Shaping a nanobody against a phage gp6-like head-tail connector protein

The surface this nanobody covers on the phage gp6-like head-tail connector protein is made of a helix near the C-terminus, the loops on either side of it, and part of an earlier helix. It is largely polar, rich in asparagines and charged side chains, with a few hydrophobic footholds.

Target sequence: MDKEHIVNQVKLLIPNNNENPDYDKIIDFTVDKIMNDIANYCNIPIDELPNELSTVVVNMTVQAIKVNGFLDGESATNIQSLNEGDTSVTFKPMSDIYLALQGLNPITDNYTNILNNFRRLPE

Starting nanobody: QVKLEESGGGLVQAGGSLRLSCAASGSISSIKYMGWFRQAPGKEREFVADINTSSGTTYYADSVKGRFTIYRDNYKNTVYLQMNSLKPEDTAVYYCNAYDRLYSLSYWGQGTQVTVSS

Predicted complex (target, then binder):
């Protein structure tokens, strides 16, 4: 599985419209987390992940970013207008993103029905 | 640490029934999925069924839908696979699996042989 291709597909689905300065890092780290979690779940070395799972990796990454608000600014959760004459948006610090990624549990019912077809037995 | 104990395998005639059991013990509070896989001689392993330990939601491989039922015991973290209308192609070693969500770890039983004679 080609990580650069996955990252490019995620970027097409979540463009950097808010100009988050950590956008590339957040995408890259989230893709790494998702690929490692799928590899661990399937008992497949990460460099041997089947290309058939590429869409699953993209979809899980996009869902993780959106559900956890990794790219959101303060104004994305607020119904108030931006401050008068203020175009600035406050983003989550990378330390908070990194901590959230470490605690992320992306394997859910929606994905196990696909992933179970690729799981290797131990030994 | 989680330990899985499988039981219920054996020899049965085609059209017969068996019930497999898998008892989970140890640090089981974060187990999210329990299920069954099988491997016939000379074939790749095949997913059979799993259950979400919180919601009770089940999923089955197409080859076993309508014949096999996975369910849990309310008293223990024991998962059963009721296998009805058994066919010779169901002959395999059946492996119990548990997935720990917190630590992202899979646990596997040692397997129980199911043999379906024609």
């Amino acid at each position: 599985m080609d990580k650069e291709h996955i990252v490019n597909q995620v970027k097409l689905l979540i463009p950097n419209n808010n100009e988050n300065p950590d956008y590339d890092k957040i995408i890259d780290f989230t893709v790494d987390k998702i690929m490692n979690d799928i590899a661990n779940y399937c008992n497949i070395p990460i460099d041997e992940l089947p290309n058939e799972l590429s869409t699953v990796v993209v979809n899980m990454t996009v869902q993780a970013i959106k559900v956890n608000g990794f790219l959101d600014g303060e104004s994305a959760t607020n119904i108030q207008s931006l401050n008068e004459g203020d175009t600035s948006v406050t983003f989550k610090p990378m330390s908070d993103i990194y901590l959230a990624l470490q605690g992320l549990n992306p394997i859910t019912d929606n994905y196990t029905n696909i992933l179970n077809n690729f799981r290797r037995l131990p030994e | 640490q989680v330990k899985l104990e499988e039981s219920g395998g054996g020899l049965v005639q085609a059209g017969g029934s068996l019930r497999l059991s898998c008892a989970a013990s140890g640090s089981i509070s974060s187990i999210k999925y329990m299920g069954w896989f099988r491997q016939a001689p000379g074939k790749e392993r095949e997913f059979v069924a799993d259950i979400n330990t919180s919601s009770g939601t089940t999923y089955y491989a197409d080859s076993v839908k309508g014949r096999f039922t996975i369910y849990r015991d309310n008293y223990k973290n024991t998962v059963y696979l009721q296998m009805n209308s058994l066919k010779p192609e169901d002959t395999a070693v059946y492996y119990c699996n548990a997935y720990d969500r917190l630590y992202s770890l899979s646990y596997w039983g040692q397997g129980t042989q199911v043999t379906v004679s024609s």

Numbering runs sequentially along each chain and follows no antibody scheme. Nothing here was measured; the structures and the outcomes are all computed predictions. Each variant is built on the best design so far, the reference, and compared with it.

We begin with N52G and Y59F, both in CDR2. The binder's Asn52 hydrogen bonds to target Asp109, and its Tyr59 rests on target Asn113. With these edits, predicted affinity falls steeply, and no reliable binding mode emerges. Glycine cannot make the side-chain bond and may loosen the loop, though the loss of the tyrosine hydroxyl could contribute.

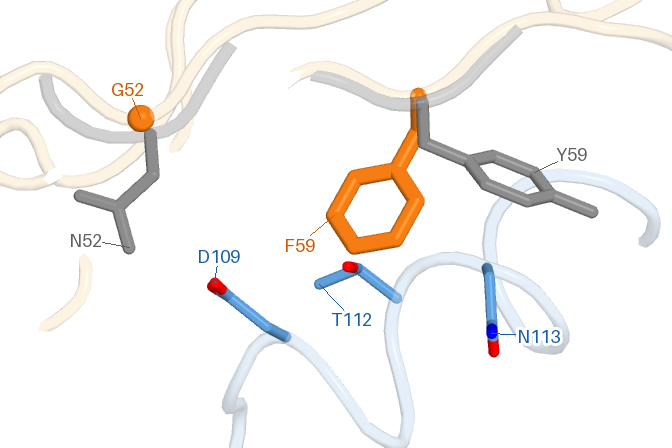
N52G and Y59F on the reference pose, with old side chains gray, new ones orange, and target Asp109, Thr112 and Asn113 blue. Each close-up shows one of several predicted models, with close polar atoms joined by dashes; the text goes by what most predictions agree on, which may be fewer bonds.

Next come S54K and S104D. Ser54 in CDR2 has no steady partner, while the backbone of Ser104 in CDR3 bonds to target Asn40. For predicted binding, the pair is highly detrimental. The nanobody cannot be placed with confidence. An aspartate at 104 might be repelled by nearby target Asp37, but the lysine's part is unknown.

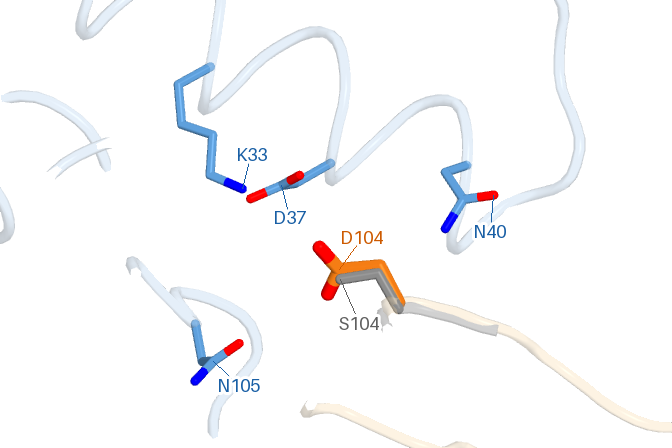
S104D on the reference pose, with target Lys33, Asp37, Asn40 and Asn105.

Y59W enlarges the ring lying on target Asn113, and N97Y replaces a CDR3 asparagine that hydrogen bonds to target Arg119. The prediction places this variant above the reference, and both edits are carried forward. Trp59 spans target Asp109 and Asn113, and Tyr97 lies against Arg119. Elsewhere, the binder's Phe37 reaches target Leu121, and its Tyr99 and Arg101 gain hydrogen bonds to target Asn105. The larger rings probably bury more surface, although neither edit can take the credit alone.

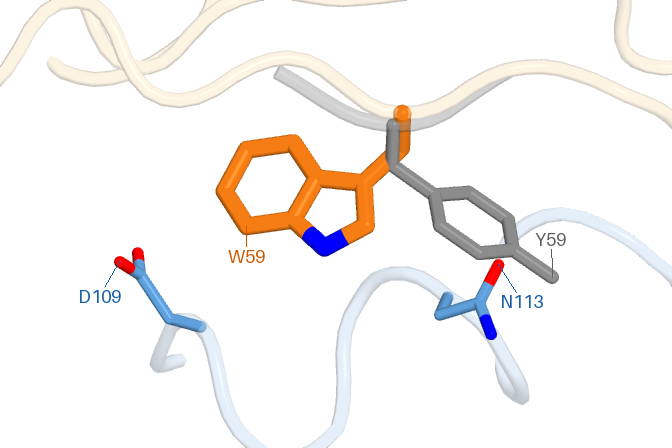
Y59W with target Asp109 and Asn113.

Y99F and S104Q both alter CDR3. Tyr99 sits against target Tyr41 and Ile107 and bonds to Asn105; the binder's Ser104 now bonds to that same asparagine as well as to Asn40. Put simply, the edits are expected to make the nanobody stick far less tightly. It adopts a different pose, with Phe99 on target Asn8 and Gln104 grazing target Lys11. Disturbing both links to Asn105 may unseat the loop.

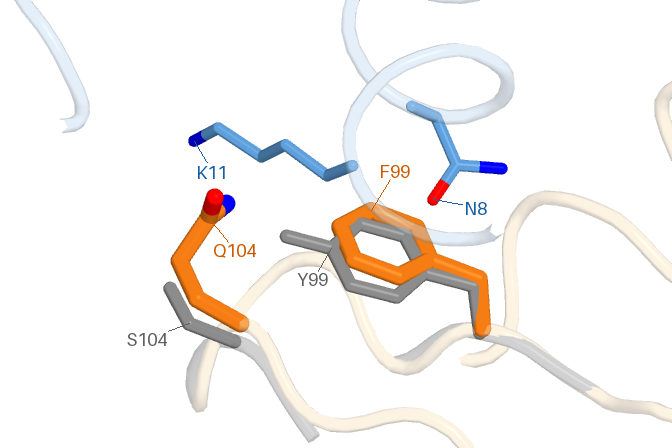
Y99F and S104Q with target Asn8 and Lys11, the reference laid onto the variant's pose.

R101S, S104I and S106T follow. The binder's Arg101 bonds to the target backbone at Asn105 and Ile107, Ser104 to target Asn40 and Asn105, and Ser106 to target Arg119. In the model this variant performs far worse than the reference. No dependable complex forms, plausibly because so much of CDR3's polar network changes at once.

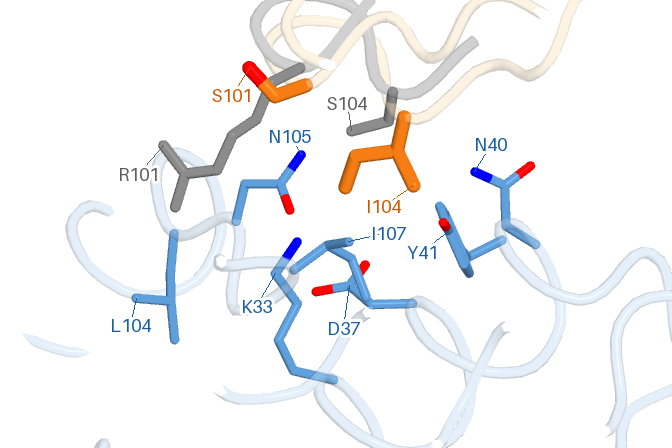
R101S and S104I on the reference pose, with target Asp37, Asn40, Asn105 and Ile107.

Y97W enlarges the ring against target Arg119, while R101H shortens the side chain reaching the target backbone at Asn105 and Ile107. This set is computed to underperform the reference badly, and its placement is uncertain. The indole may be too bulky here, though there are no contacts to confirm it.

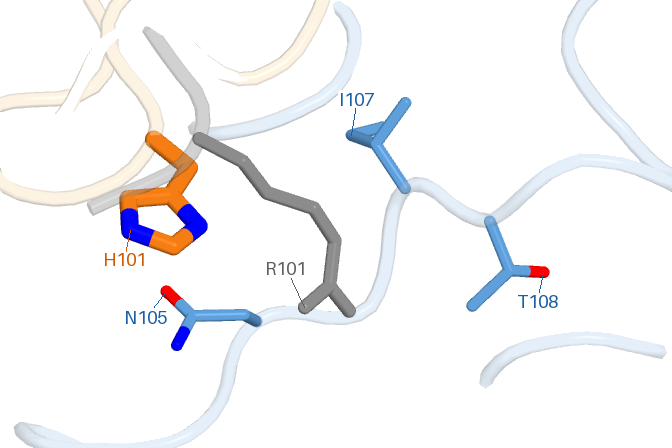
R101H with target Asn105, Ile107 and Thr108.

S104R and S106G replace the serines that tie CDR3 to target Asn40, Asn105 and Arg119. Where these edits are made, modelled affinity drops sharply, leaving no convincing pose. Glycine has no hydroxyl to offer Arg119, and arginine may be too long for position 104.

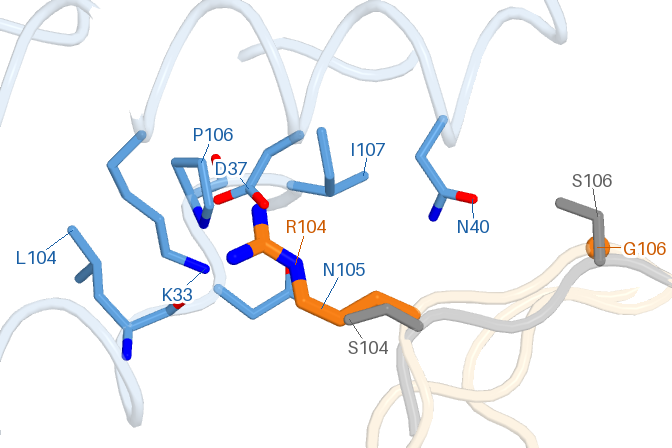
S104R and S106G on the reference pose, with target Lys33, Asp37, Asn40 and Asn105.

Y97I and Y99I put branched aliphatic side chains in place of the CDR3 rings, the first on target Arg119 and the second among target Tyr41, Asn105 and Ile107. For binding, the change is predicted to be severely detrimental. The complex is left unresolved, perhaps because isoleucine supplies neither a flat face nor a hydroxyl.

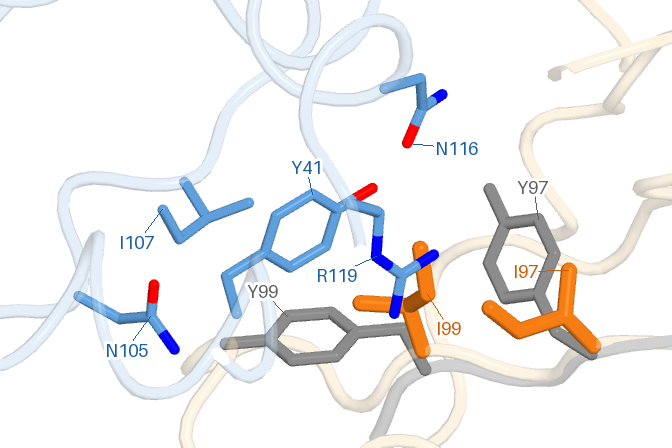
Y97I and Y99I on the reference pose, with target Tyr41, Asn105, Ile107 and Arg119.

Y97I with S106Y changes two partners of target Arg119, the ring that lies on it and the serine that bonds to it. The calculation puts this variant far below the reference, without a trustworthy pose. A ring at 106 apparently cannot stand in for one at 97, and it may crowd the site.

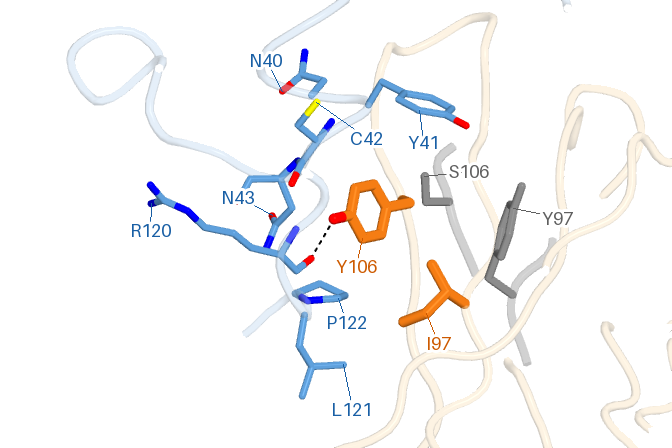
Y97I and S106Y with target Asn40, Tyr41, Arg120 and Leu121.

Now take Y33L, Y97F and R101H. Tyr33 in CDR1 covers target Thr108, Asp109 and Thr112 and bonds to both the backbone and side chain of Asp109. Tyr97 meets target Arg119, and Arg101 holds target Asn105 and Ile107. In short, the nanobody is predicted to hold on far less tightly. Leu33 keeps only Thr112, and Phe97 merely brushes target Tyr41, Asn116 and Arg119, whereas His101 retains much of the arginine's bonding. The lost grip on Asp109 is the likeliest cause, though it is not isolated.

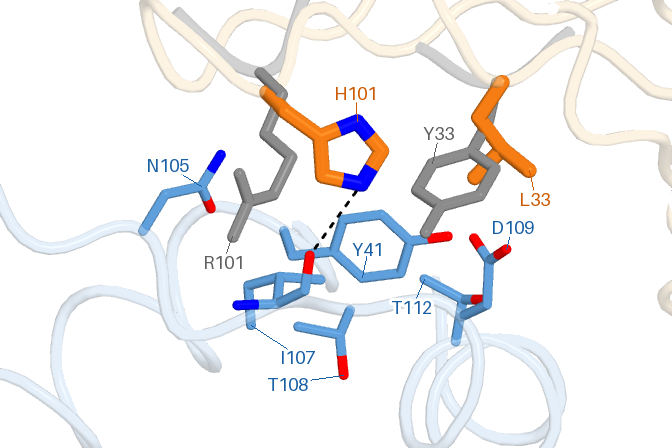
Y33L and R101H with target Asn105, Ile107, Asp109 and Thr112.

Another variant combines D50E, Y97F and S104N. Asp50 in CDR2 bonds to target Asn116, Tyr97 rests on target Arg119, and Ser104 bonds to target Asn40 and Asn105. It is predicted to perform better than the reference, and takes its place with all three edits. Glu50 bonds to target Thr112 as well as Asn116, and Phe97 stays on Arg119. Asn104 gives up Asn105 but keeps the backbone bond and adds side-chain bonds to target Asp37 and Asn40. Slightly longer polar side chains seem to reach partners that the shorter ones miss.

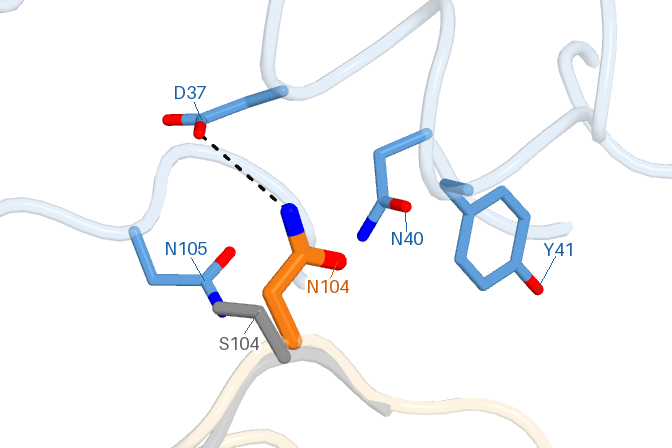
S104N with target Asp37, Asn40, Tyr41 and Asn105.

F97W and N104L change the ring on target Arg119 and the amide bonded to target Asp37 and Asn40. In computed standing, the pair trails the reference by a wide margin, with no settled binding mode. Leucine is about the size of asparagine but cannot make its side-chain bonds, and tryptophan at 97 is again under suspicion.

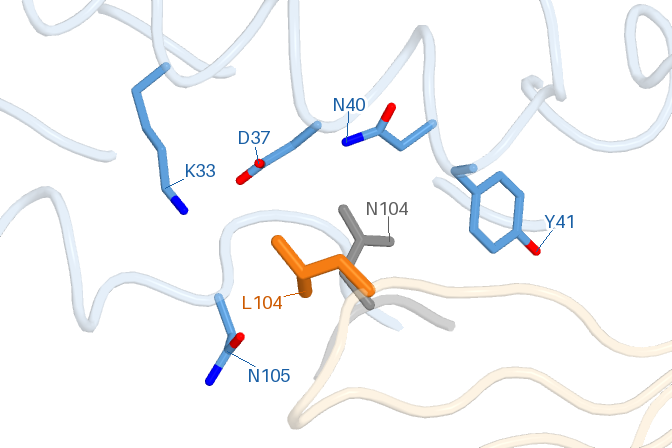
N104L with target Asp37, Asn40, Tyr41 and Asn105.

E50D and N104S restore the starting residues opposite target Thr112 and Asn116 and target Asp37 and Asn40, respectively, while S106H replaces the serine bonded to target Arg119. With these in place, expected affinity plunges and the pose becomes unreliable. The reversions presumably surrender their extra bonds, and histidine may not fit where serine does.

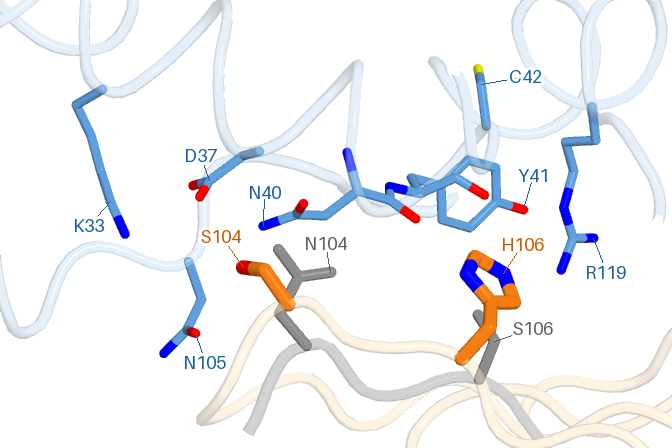
N104S and S106H with target Asp37, Asn40, Tyr41 and Arg119.

The same reversions, E50D and N104S, now accompany W59Y, which shrinks the ring covering target Asp109, Thr112 and Asn113. For modelled binding, this is detrimental. Asp50 keeps only target Asn116, Tyr59 only Asn113, and Ser104 only its backbone bond to target Asn40. The binder's Tyr99 and Arg101 also each lose a bond to target Asn105. Since this loss is milder, His106 probably accounts for much of the previous collapse.

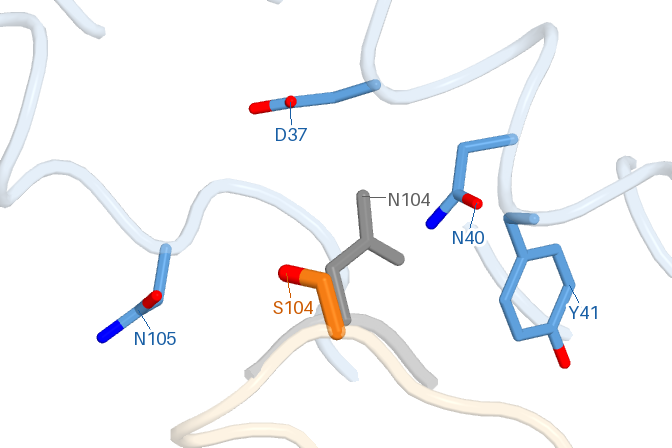
N104S with target Asp37, Asn40, Tyr41 and Asn105.

N52K, N104Y and S106V replace small polar residues, the first bonded to target Asp109, the second to Asp37 and Asn40, and the third to Arg119. The model ranks the variant far beneath the reference and finds no secure placement. Added bulk at 52 and 104 and the missing hydroxyl at 106 could all contribute.

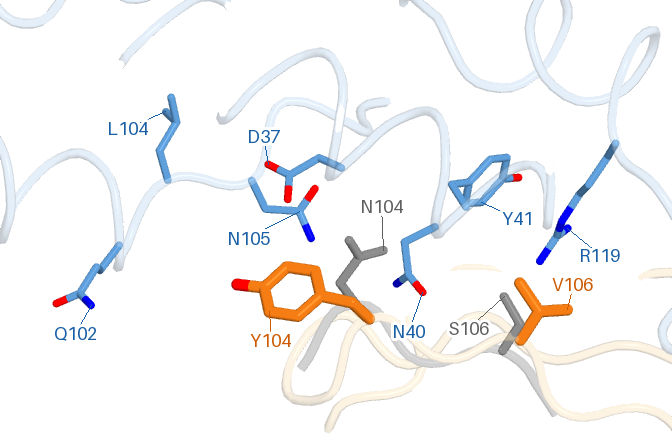
N104Y and S106V on the reference pose, with target Asp37, Asn40, Asn105 and Arg119.

N52R and W59L alter CDR2, where Asn52 bonds to target Asp109 and Trp59 covers target Asp109, Thr112 and Asn113. Simply put, the nanobody is expected to stick less tightly. Arg52 lies along Asp109, bonding to its backbone and to Thr112, but Leu59 reaches only Asn113. The binder's Tyr33 also slips off target Thr108, and its Phe97 off target Arg119. The new bonds apparently do not repay the lost packing.

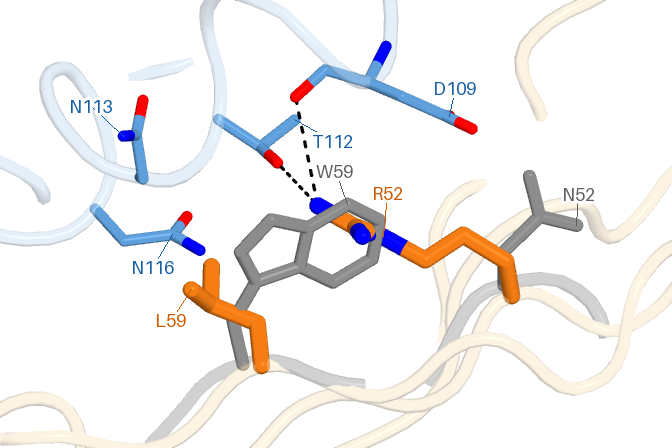
N52R and W59L with target Asp109, Thr112, Asn113 and Asn116.

Y33W and N52I replace both binder side chains that hydrogen bond to target Asp109. This variant is predicted to perform far worse than the reference. Trp33 spreads over target Tyr41, Ile107, Thr108, Asp109 and Thr112 and bonds to Tyr41, while Ile52 touches Asp109, but neither bonds to the aspartate. The binder's Trp59, Phe97 and Tyr99 lose contact with target Asp109, Arg119 and Ile107, respectively. Covering a carboxylate without satisfying it is probably costly, and the larger ring may displace its neighbours.

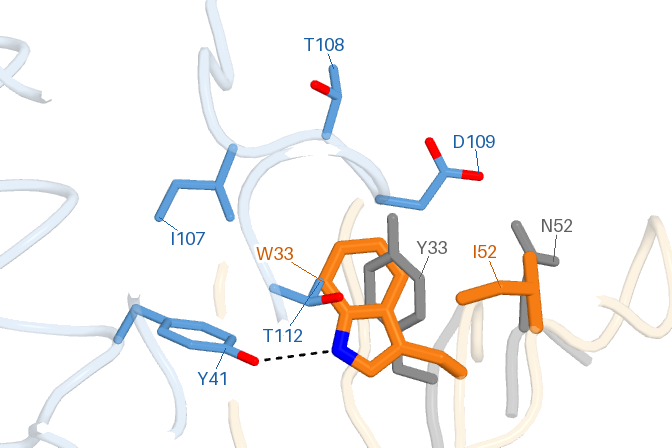
Y33W and N52I with target Tyr41, Ile107, Thr108, Asp109 and Thr112.

The best design overall carries D50E, Y59W, N97F and S104N. It is predicted to bind far better than the starting nanobody, and its interface is modelled with confidence.

Final nanobody: QVKLEESGGGLVQAGGSLRLSCAASGSISSIKYMGWFRQAPGKEREFVAEINTSSGTTWYADSVKGRFTIYRDNYKNTVYLQMNSLKPEDTAVYYCFAYDRLYNLSYWGQGTQVTVSS

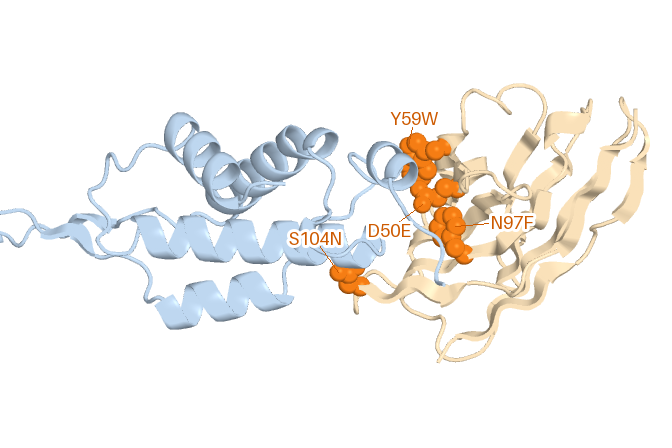
The final complex, with the target pale blue, the binder pale orange, and side chains that differ from the start as orange spheres.

The predictions favor a binder that meets this polar surface with hydrogen bonds of the right reach, flanked by aromatic rings. Tyr33 and Asn52 satisfy target Asp109, with the broad Trp59 alongside, and Glu50 bridges target Thr112 and Asn116. In CDR3, Tyr99 and Arg101 hold the target loop at Asn105 and Ile107, and a compact, neutral polar residue at 104, asparagine in the best design, faces target Asp37 and Asn40. Target Arg119 is best served by phenylalanine or tyrosine at 97 and serine at 106. The unedited framework, including Phe37, Arg45, Tyr95 and Trp108, surrounds target Leu121.

The predictions disfavor variants that strip the hydrogen bonds from target Asp109, shrink binder Trp59, replace Tyr99 or Ser106, put isoleucine or tryptophan at 97, or put a charged, hydrophobic or long side chain at 104. Because the edits always come in groups, each of these single-position preferences remains an inference.